Side-chain replacements in a minibinder against a MalT-like TPR domain

The target is a MalT-like TPR region domain-containing protein from Planctomycetia, or possibly one domain of it, and the binder is a helical protein of 90 residues. All structures and binding effects described here are computed, and however plausible, none has been measured.

Target sequence: MATPPFELAVAQRWFAIEFNNEGWKLIESVNRTSADVERMIHLAHAACLHWLSAGDSLNHQRAQCLLATAYSAALLPEAAVRHAQRCLELAQENADRQSPFDRASSFGCAARAAQLAGDVATARTYYDEVLKSVSAFDEPGDRELIGQLYPAPPR

Starting binder: MDEYEEEIEELKEKVIEIKEKVEEVKETNNPDDLEEAKREFKELMREIAKLAKKFEKEGDDGGDELKEVFELAIELAIEIRKFARGFGLL

Folding the sequences together gives this model.
């Protein structure tokens, strides 16, 4: 493989962060155009790919959460469920090193995806797991952030 | 009564100062700059808690002004956590 004209590891991490940030901004945007939706999905996948090179197993989990959430925001339930399932698998593998926020986010993106897919029983089961993790939160702002991203399923 | 008004205004000014530092992190995209803002924010939260305890001891909830400081601080906390998420720390 040819040597790039820059430090590859630094570039991989820089792009992982940049695309991760832009992806989350579009997920939280109120006025997404169809072009924004397409860009949002591209950003989530690009961030995930760069985290495979630049990150650890927690970053891989968080990138699957980003993908699941981006697909939910795009109203694409099958892809959202797939990436949420992958996120939960990684959460299980990382169980002894992930934070309560990581765990809540993983079940949260899964609950949101299941709700979008019309699987209300699964959405409620996953949301119960979010609440278990939220009880362990000790950073101000984390409860609010989880609630903004992954609201309780409607009854 | 009026003795707390100055403390509340100082806390509001500190929220604004830290918010400006957090906004500068957007310009540098450097997690080290976020860590400085986080340390200042933790100290601010301790100061708000001390003031809230003073009001509690007097049977006073601090009214709209203390509530405003707390709401500004929570909004800032959310922004700091969003930056941490962007850096891959959440």
């Amino acid at each position: 493989m040819a040597t790039p004209p820059f430090e590859l590891a630094v570039a991989q991490r820089w792009f992982a962060i940049e695309f991760n940030n832009e992806g989350w901004k579009l997920i939280e945007s109120v006025n997404r155009t169809s072009a924004d939706v397409e860009r949002m999905i591209h950003l989530a996948h690009a961030a995930c790919l760069h985290w495979l090179s630049a990150g650890d197993s927690l970053n891989h989990q968080r990138a699957q959460c980003l993908l699941a959430t981006a697909y939910s925001a795009a109203l694409l339930p099958e892809a959202a469920v797939r990436h949420a399932q992958r996120c939960l698998e990684l959460a299980q593998e990382n169980a002894d090193r992930q934070s309560p926020f990581d765990r809540a986010s993983s079940f949260g993106c899964a609950a949101r995806a299941a709700q979008l897919a019309g699987d209300v029983a699964t959405a409620r089961t996953y949301y119960d797991e979010v609440l278990k993790s939220v009880s362990a939160f000790d950073e101000p702002g984390d409860r609010e952030l989880i609630g903004q991203l992954y609201p309780a399923p409607p009854r | 009564m009026d003795e707390y008004e100055e403390e509340i205004e100082e806390l509001k000014e500190k929220v604004i100062e830290i918010k400006e530092k957090v906004e500068e992190v957007k310009e540098t995209n450097n997690p080290d700059d976020l860590e400085e803002a986080k340390r200042e924010f933790k100290e601010l939260m301790r100061e708000i808690a001390k003031l809230a305890k003073k009001f509690e001891k007097e049977g006073d909830d601090g009214g709209d002004e203390l509530k405003e400081v707390f709401e500004l601080a929570i909004e800032l906390a959310i922004e700091i956590r969003k930056f941490a998420r962007g850096f891959g720390l959440l």

The target's site combines polar groups (Asn20, Asn21, Asn59, Arg62), nonpolar side chains (Ile17, Trp24, Phe101, Leu145) and an acidic rim (Glu28, Glu139, Asp142, Glu144) that includes a loop through Pro140 and Gly141. The binder meets it mainly with its third helix and tail. Each trial is compared with the reference, the best design so far. Replaced residues always belong to the binder, and their contact partners to the target.

1. Phe41Met, Arg81Lys and Lys82Arg alter contacts along the rim. Phe41 rests on Pro140, Arg81 forms a salt bridge with Asp142, and Lys82 pairs with Glu28 beside Leu145. When these replacements are applied, binding is predicted to weaken. Lys81 bridges both Glu139 and Asp142, and Arg82 adds a hydrogen bond to Gln148, but Met41 only grazes Pro140. Losing the ring's broad surface may outweigh the polar gains.

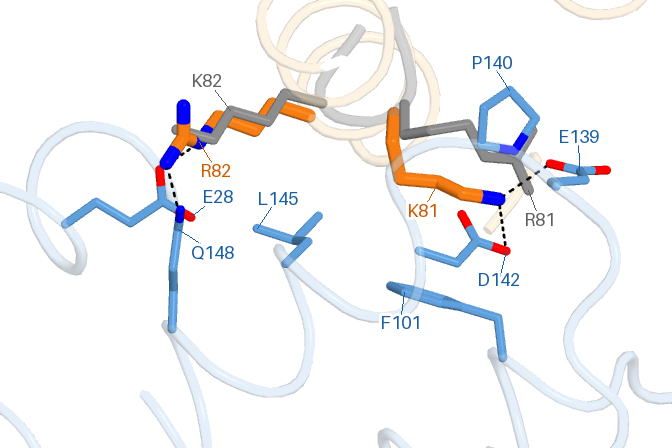
Arg81Lys and Lys82Arg near target Glu28, Glu139 and Asp142, with old side chains gray, new ones orange and target residues blue. In every panel, a dashed line is a polar contact in that particular model; the text goes by what most predictions agree on, which may be fewer bonds.

2. Ile74Leu, Lys82Glu, Phe87Tyr and Gly88Asn span the interface. Ile74 lies against Glu144, Lys82 pairs with Glu28, Phe87 covers Ile17, and the Gly88 backbone hydrogen-bonds to Asn59 and Arg62. Together, the changes greatly decrease predicted affinity. No reliable complex emerges; repulsion between Glu82 and target Glu28 is one possible cause.

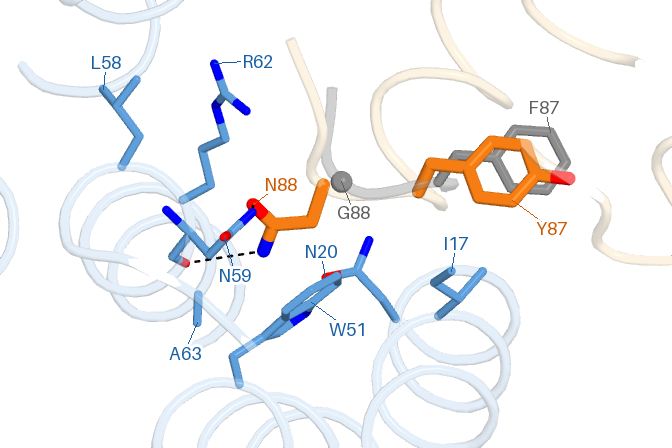
Gly88Asn and Phe87Tyr near target Ile17, Asn59 and Arg62.

3. Leu11Arg, Pro31Glu and Leu90Ile replace, respectively, a residue without steady contact, one that brushes Arg13 and one that leans on Phe101. The substitutions are about neutral for modelled affinity, so the reference stays. Ile90 keeps the nonpolar contact, and Glu31 gains a salt bridge to Arg13, perhaps too exposed to matter.

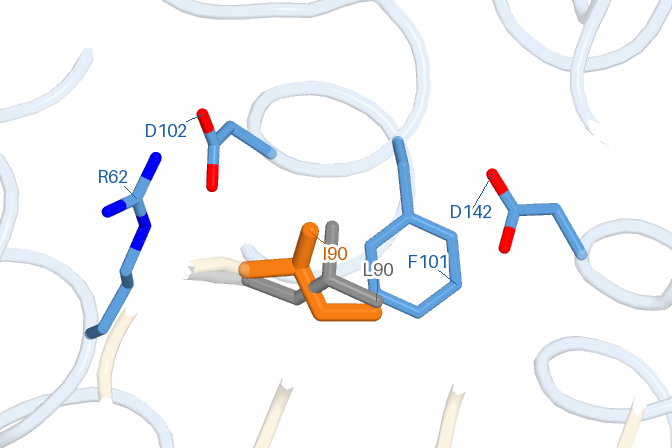
Leu90Ile near target Phe101 and Arg62.

4. Ile74Tyr, Arg85Leu and Gly88Leu come next. Ile74 touches Glu144, Gly88 bonds to Asn59 and Arg62, and Arg85 lies on Trp24, pairing with Glu28 while its backbone bonds to Asn20. With these applied, predicted binding weakens sharply. The binder's placement is uncertain, though a side chain at position 88 could obstruct the backbone's close approach.

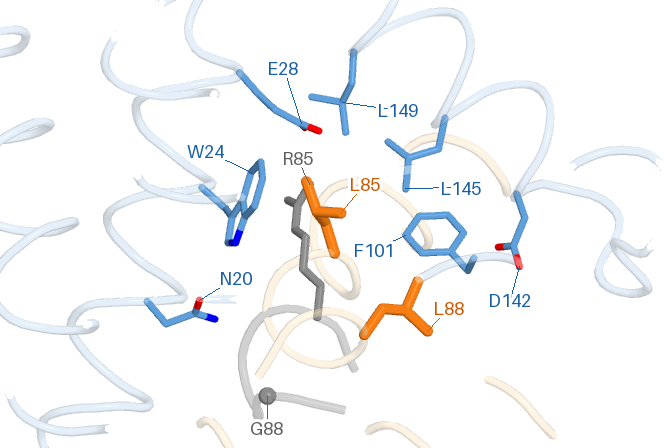
Arg85Leu and Gly88Leu near target Asn20, Trp24 and Glu28.

5. Phe41Trp, Ile74Gly, Ile78Met and Arg85Val affect contacts with Pro140 (Phe41), Glu144 (both isoleucines), Gly141 (Ile78), and Trp24 and Glu28 (Arg85). The changes decrease computed affinity. Trp41 stays on Pro140, Met78 reaches Leu145 and Gln148, and Val85 sits against Trp24 and Phe101 without the salt bridge. Gly74 loses its contact and may also destabilize the helix.

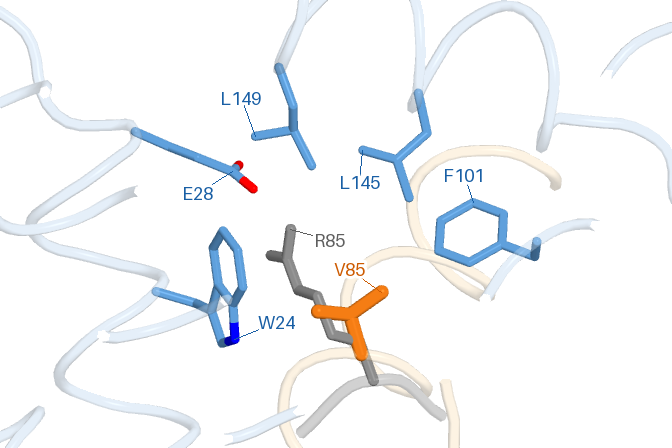
Arg85Val near target Trp24, Glu28 and Phe101.

6. Ile74Ala, Gly86Asp and Leu90Val alter residues that touch Glu144, bond through the backbone to Asn20, and rest on Phe101, respectively. The substitutions are expected to reduce affinity greatly. Asp86 keeps its bond and presses on Asn21, and Val90 still meets Phe101, but Ala74 makes no steady contact and binder Ile78 leaves Gly141. Lost packing and a crowded charge may both contribute.

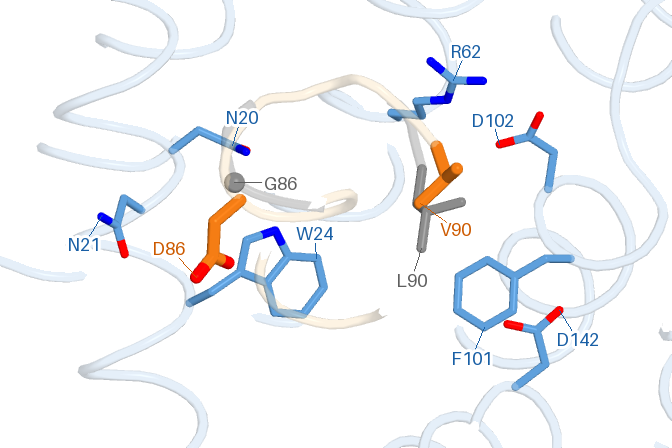
Gly86Asp and Leu90Val near target Asn20, Asn21 and Phe101.

7. Ala77Asn, Ile78Met and Phe87Asp replace nonpolar residues lying on Pro140, on Gly141 and Glu144, and on Ile17. When they are applied, modelled binding should weaken severely. No dependable arrangement is found. Polar groups placed against proline and isoleucine would plausibly shed water without finding hydrogen-bond partners.

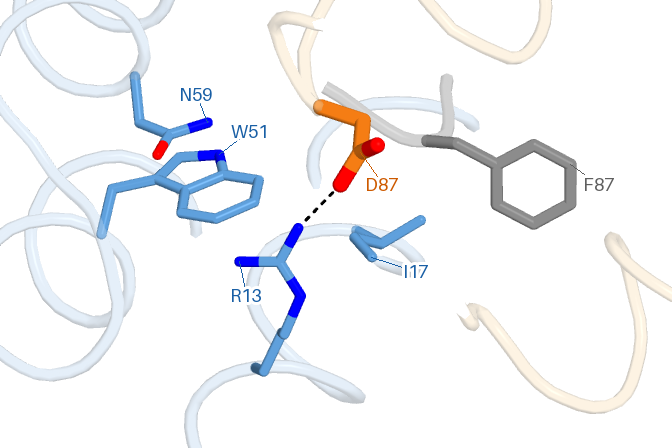
Phe87Asp near target Ile17 and Trp51.

8. Ala77Tyr, Lys82Ile, Phe87Leu and Leu90Tyr change the partners of Pro140, Glu28, Ile17 and Phe101, in that order. Predicted affinity decreases steeply, and the new contacts cannot be assigned. Tyrosine may not fit the space an alanine fills, and isoleucine cannot offset the charge of Glu28.

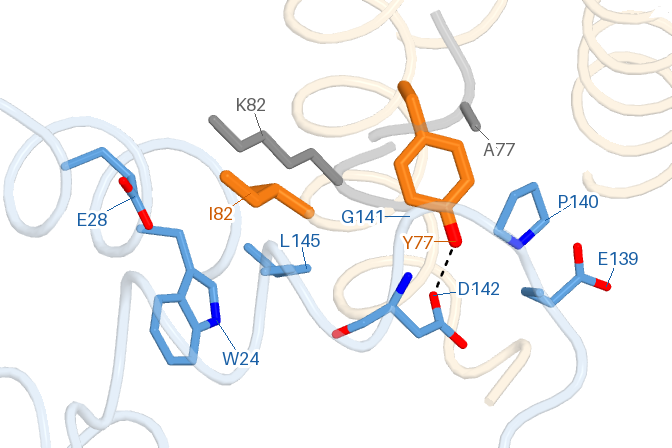
Lys82Ile and Ala77Tyr near target Glu28, Pro140 and Leu145.

9. Ile8Val, Gly86Ala, Leu89Lys and Leu90Ile mostly concern the binder's far end. Ile8 has no steady partner, Gly86 bonds to Asn20, Leu89 skims Arg62, and Leu90 touches Phe101. The substitutions greatly reduce computed affinity. Ala86 meets Ile17 and Asn20, but the backbone bonds from binder positions 85 and 86 to Asn20, and from 88 to Asn59, disappear, and Ile90 leaves Phe101. The added methyl at 86 may push this segment away.

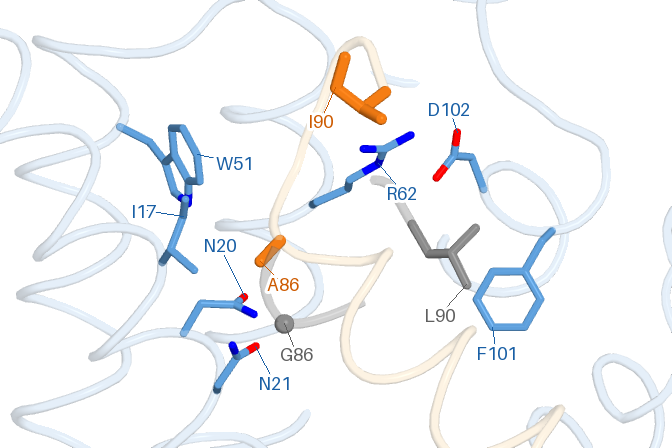
Gly86Ala and Leu90Ile near target Ile17, Asn20 and Phe101.

10. Asn29Asp, Lys82Asp and Leu90Ile modify a loop residue lightly touching Glu18 and its neighbors, the partner of Glu28, and the contact with Phe101. Once they are applied, binding is predicted to weaken greatly, with no trustworthy complex. Since Ile90 is tolerated in trial 3, the likelier culprits are the aspartates, each placed near a target glutamate.

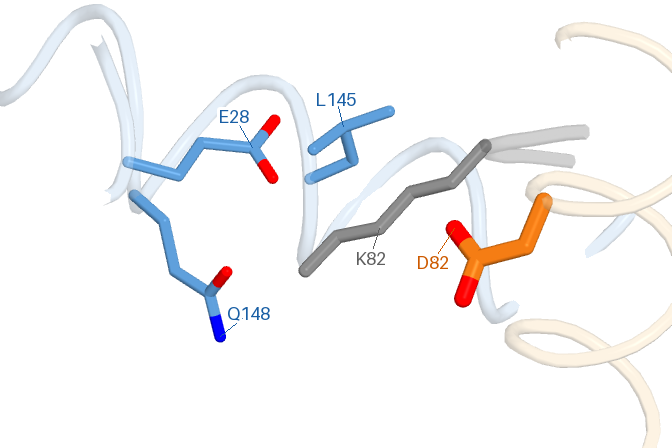
Lys82Asp near target Glu28 and Leu145.

11. Glu9Ala, Ile78Val and Phe87His involve a residue with no steady contact, one on Gly141 and Glu144, and one on Ile17. The changes increase predicted affinity, and this design becomes the reference. Val78 and His87 keep the same partners with smaller side chains, and Ala9 makes no steady contact either. The contacts do not explain the gain.

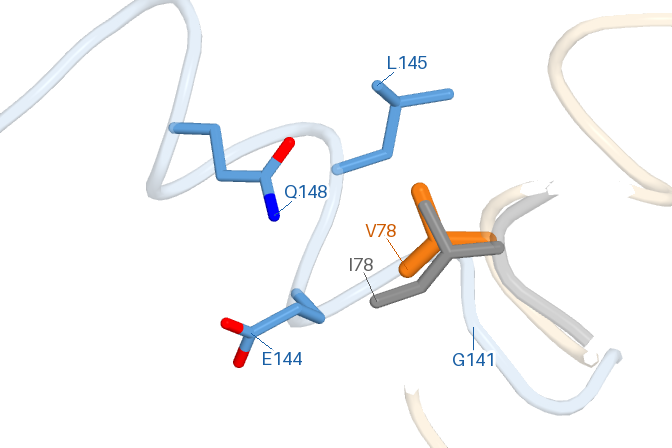
Ile78Val near target Gly141 and Glu144.

12. Ile74Leu, Arg85Gln and Leu89Asn replace the residue on Glu144, the arginine spanning Trp24 and Glu28, and a slight contact with Arg62. The substitutions sharply reduce modelled affinity. The binder has no well-defined position, leaving the cause open, although Leu74 also appears in the unfavorable trial 2.

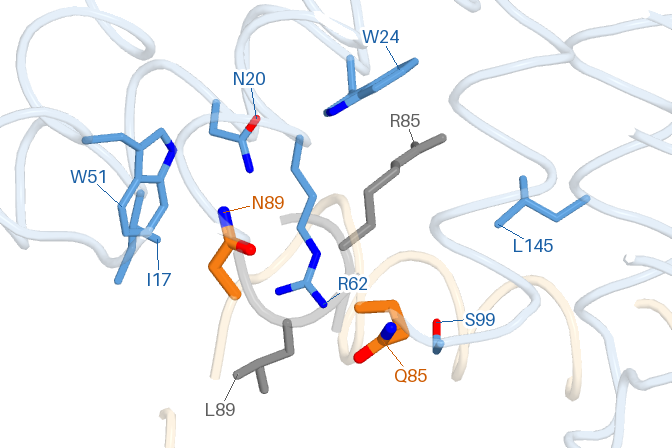
Arg85Gln and Leu89Asn, overlaid on the earlier design's pose, near target Asn20, Trp24 and Arg62.

13. Pro31Asp and Ala49Glu alter residues without steady contacts in the current reference, while Gly86Ala and Leu89Lys alter those at Asn20 and Arg62. With all of them applied, predicted binding weakens greatly. Asp31 pairs with Arg13, but positions 85 and 86 lose their backbone bonds to Asn20, and binder Leu90 leaves Phe101. This echoes trial 9, though Ala86 and Lys89 occur together in both and cannot be judged separately.

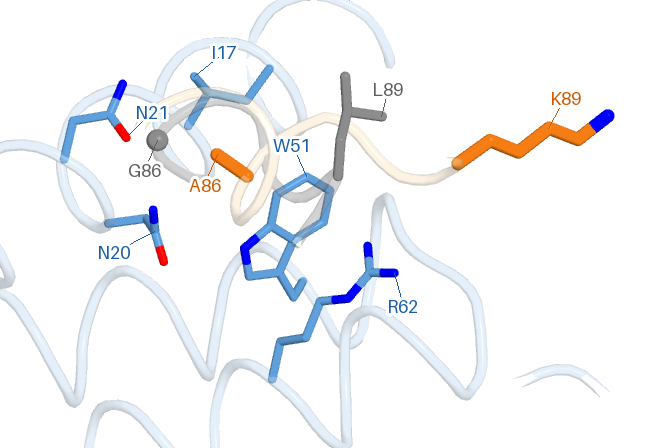
Gly86Ala and Leu89Lys near target Asn20 and Arg62.

14. Phe41Leu, Lys42Glu, Ile74Arg and Arg85Phe change the contacts with Pro140, Glu139 (a salt bridge), Glu144, and Trp24 and Glu28, respectively. Computed affinity decreases greatly, and no credible complex forms. Glu42 may repel target Glu139, and Phe85 may be too bulky beside Trp24.

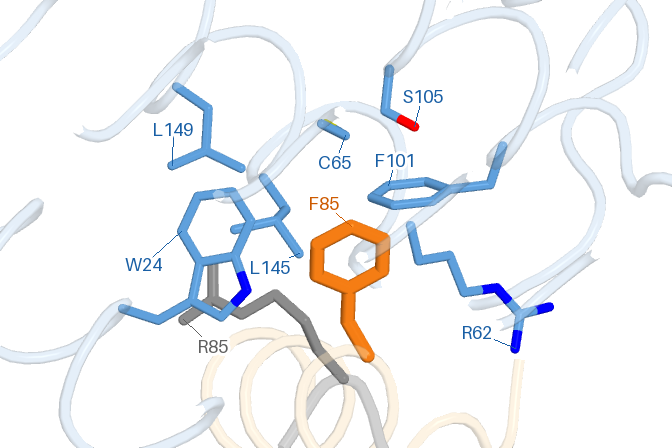
Arg85Phe near target Trp24 and Phe101.

15. Glu10Ile and Ala84Leu affect residues with no steady contacts, Arg85Val removes the arginine on Trp24 and Glu28, and Leu90Ile alters the contact with Phe101. The substitutions enhance predicted affinity, giving a new reference. Val85 keeps the backbone bond to Asn20 and nestles against Trp24 and Phe101, as does Ile90 against the latter. The backbones of binder Gly86 and Leu89 gain bonds to Asn21 and Arg62. A compact valine may let the helix settle closer, but trial 5 shows that it does not guarantee a gain, and Ile10 or Leu84 could help indirectly.

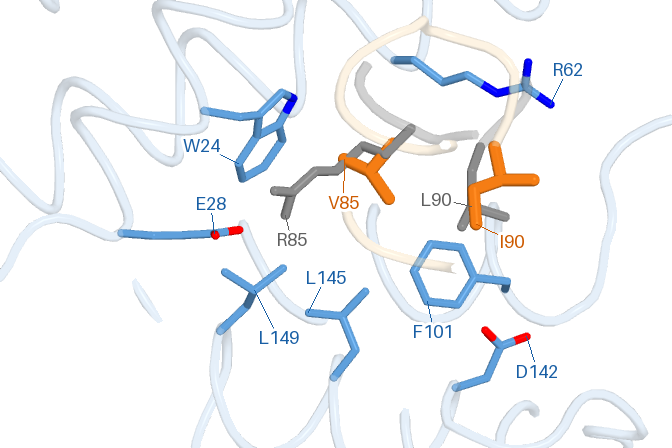
Arg85Val and Leu90Ile near target Trp24, Arg62 and Phe101.

16. Ala77Thr, Lys82Arg and Gly86Ser enlarge residues that lie on Pro140, lie on Glu28 and Leu145, and bond to Asn20 and Asn21. When they are applied, binding is expected to weaken. Thr77 hydrogen-bonds to the Pro140 backbone, Arg82 to Gln148 and Ser86 to Asn21, and Arg82 also pairs with Glu28. However, binder Met45 leaves Pro140, Ile74 leaves Glu144, and Val85 loses its bond to Asn20. The extra bulk probably disturbs a close fit.

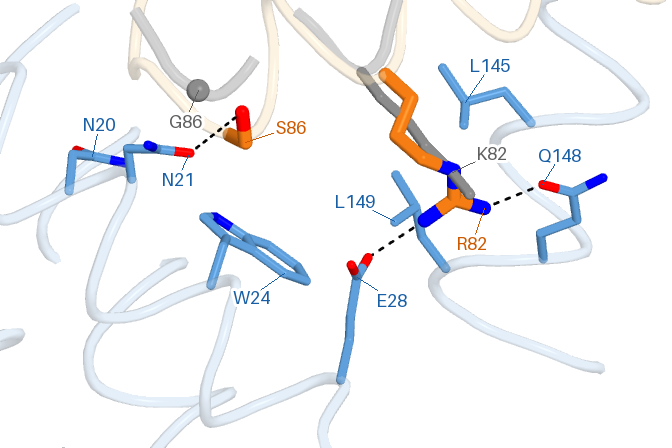
Lys82Arg and Gly86Ser near target Asn21, Glu28 and Gln148.

The best design is that of trial 15, which has a confidently modelled interface and is predicted to bind better than the start. It carries Glu9Ala, Ile78Val and Phe87His from trial 11, plus Glu10Ile, Ala84Leu, Arg85Val and Leu90Ile.

Final binder: MDEYEEEIAILKEKVIEIKEKVEEVKETNNPDDLEEAKREFKELMREIAKLAKKFEKEGDDGGDELKEVFELAIELAVEIRKFLVGHGLI

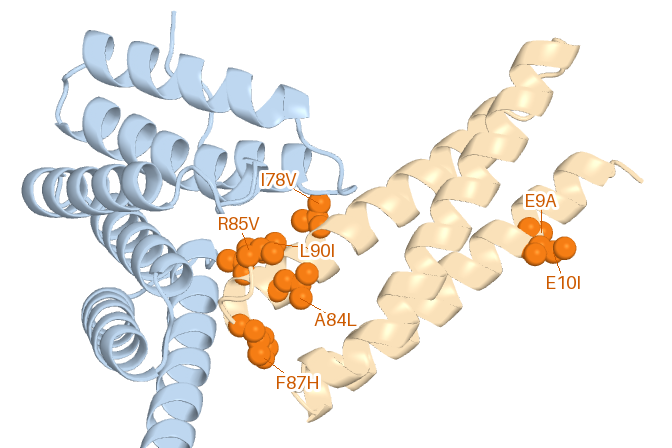
The final complex, with the target pale blue, the binder pale orange and side chains that differ from the start as orange spheres.

Because replacements come in groups, each preference is an inference. The predictions favor a close approach by the backbone of binder residues 85 to 89 to target Asn20, Asn21, Asn59 and Arg62, with glycine at 86 and 88. They favor compact valine at 85 against Trp24 and Phe101, leucine or isoleucine at 90, and histidine or phenylalanine at 87 over Ile17. Along the target's loop and adjoining helix, they favor Phe41, Met45 and small Ala77 around Pro140, with branched Ile74 and Val78 at Glu144 and Gly141. Arg81 and Lys82 supply positive charge for the acidic rim. They disfavor acidic residues facing that rim, larger side chains at 77, 86 and 88, and extra polar contacts gained at the expense of packing or backbone hydrogen bonds.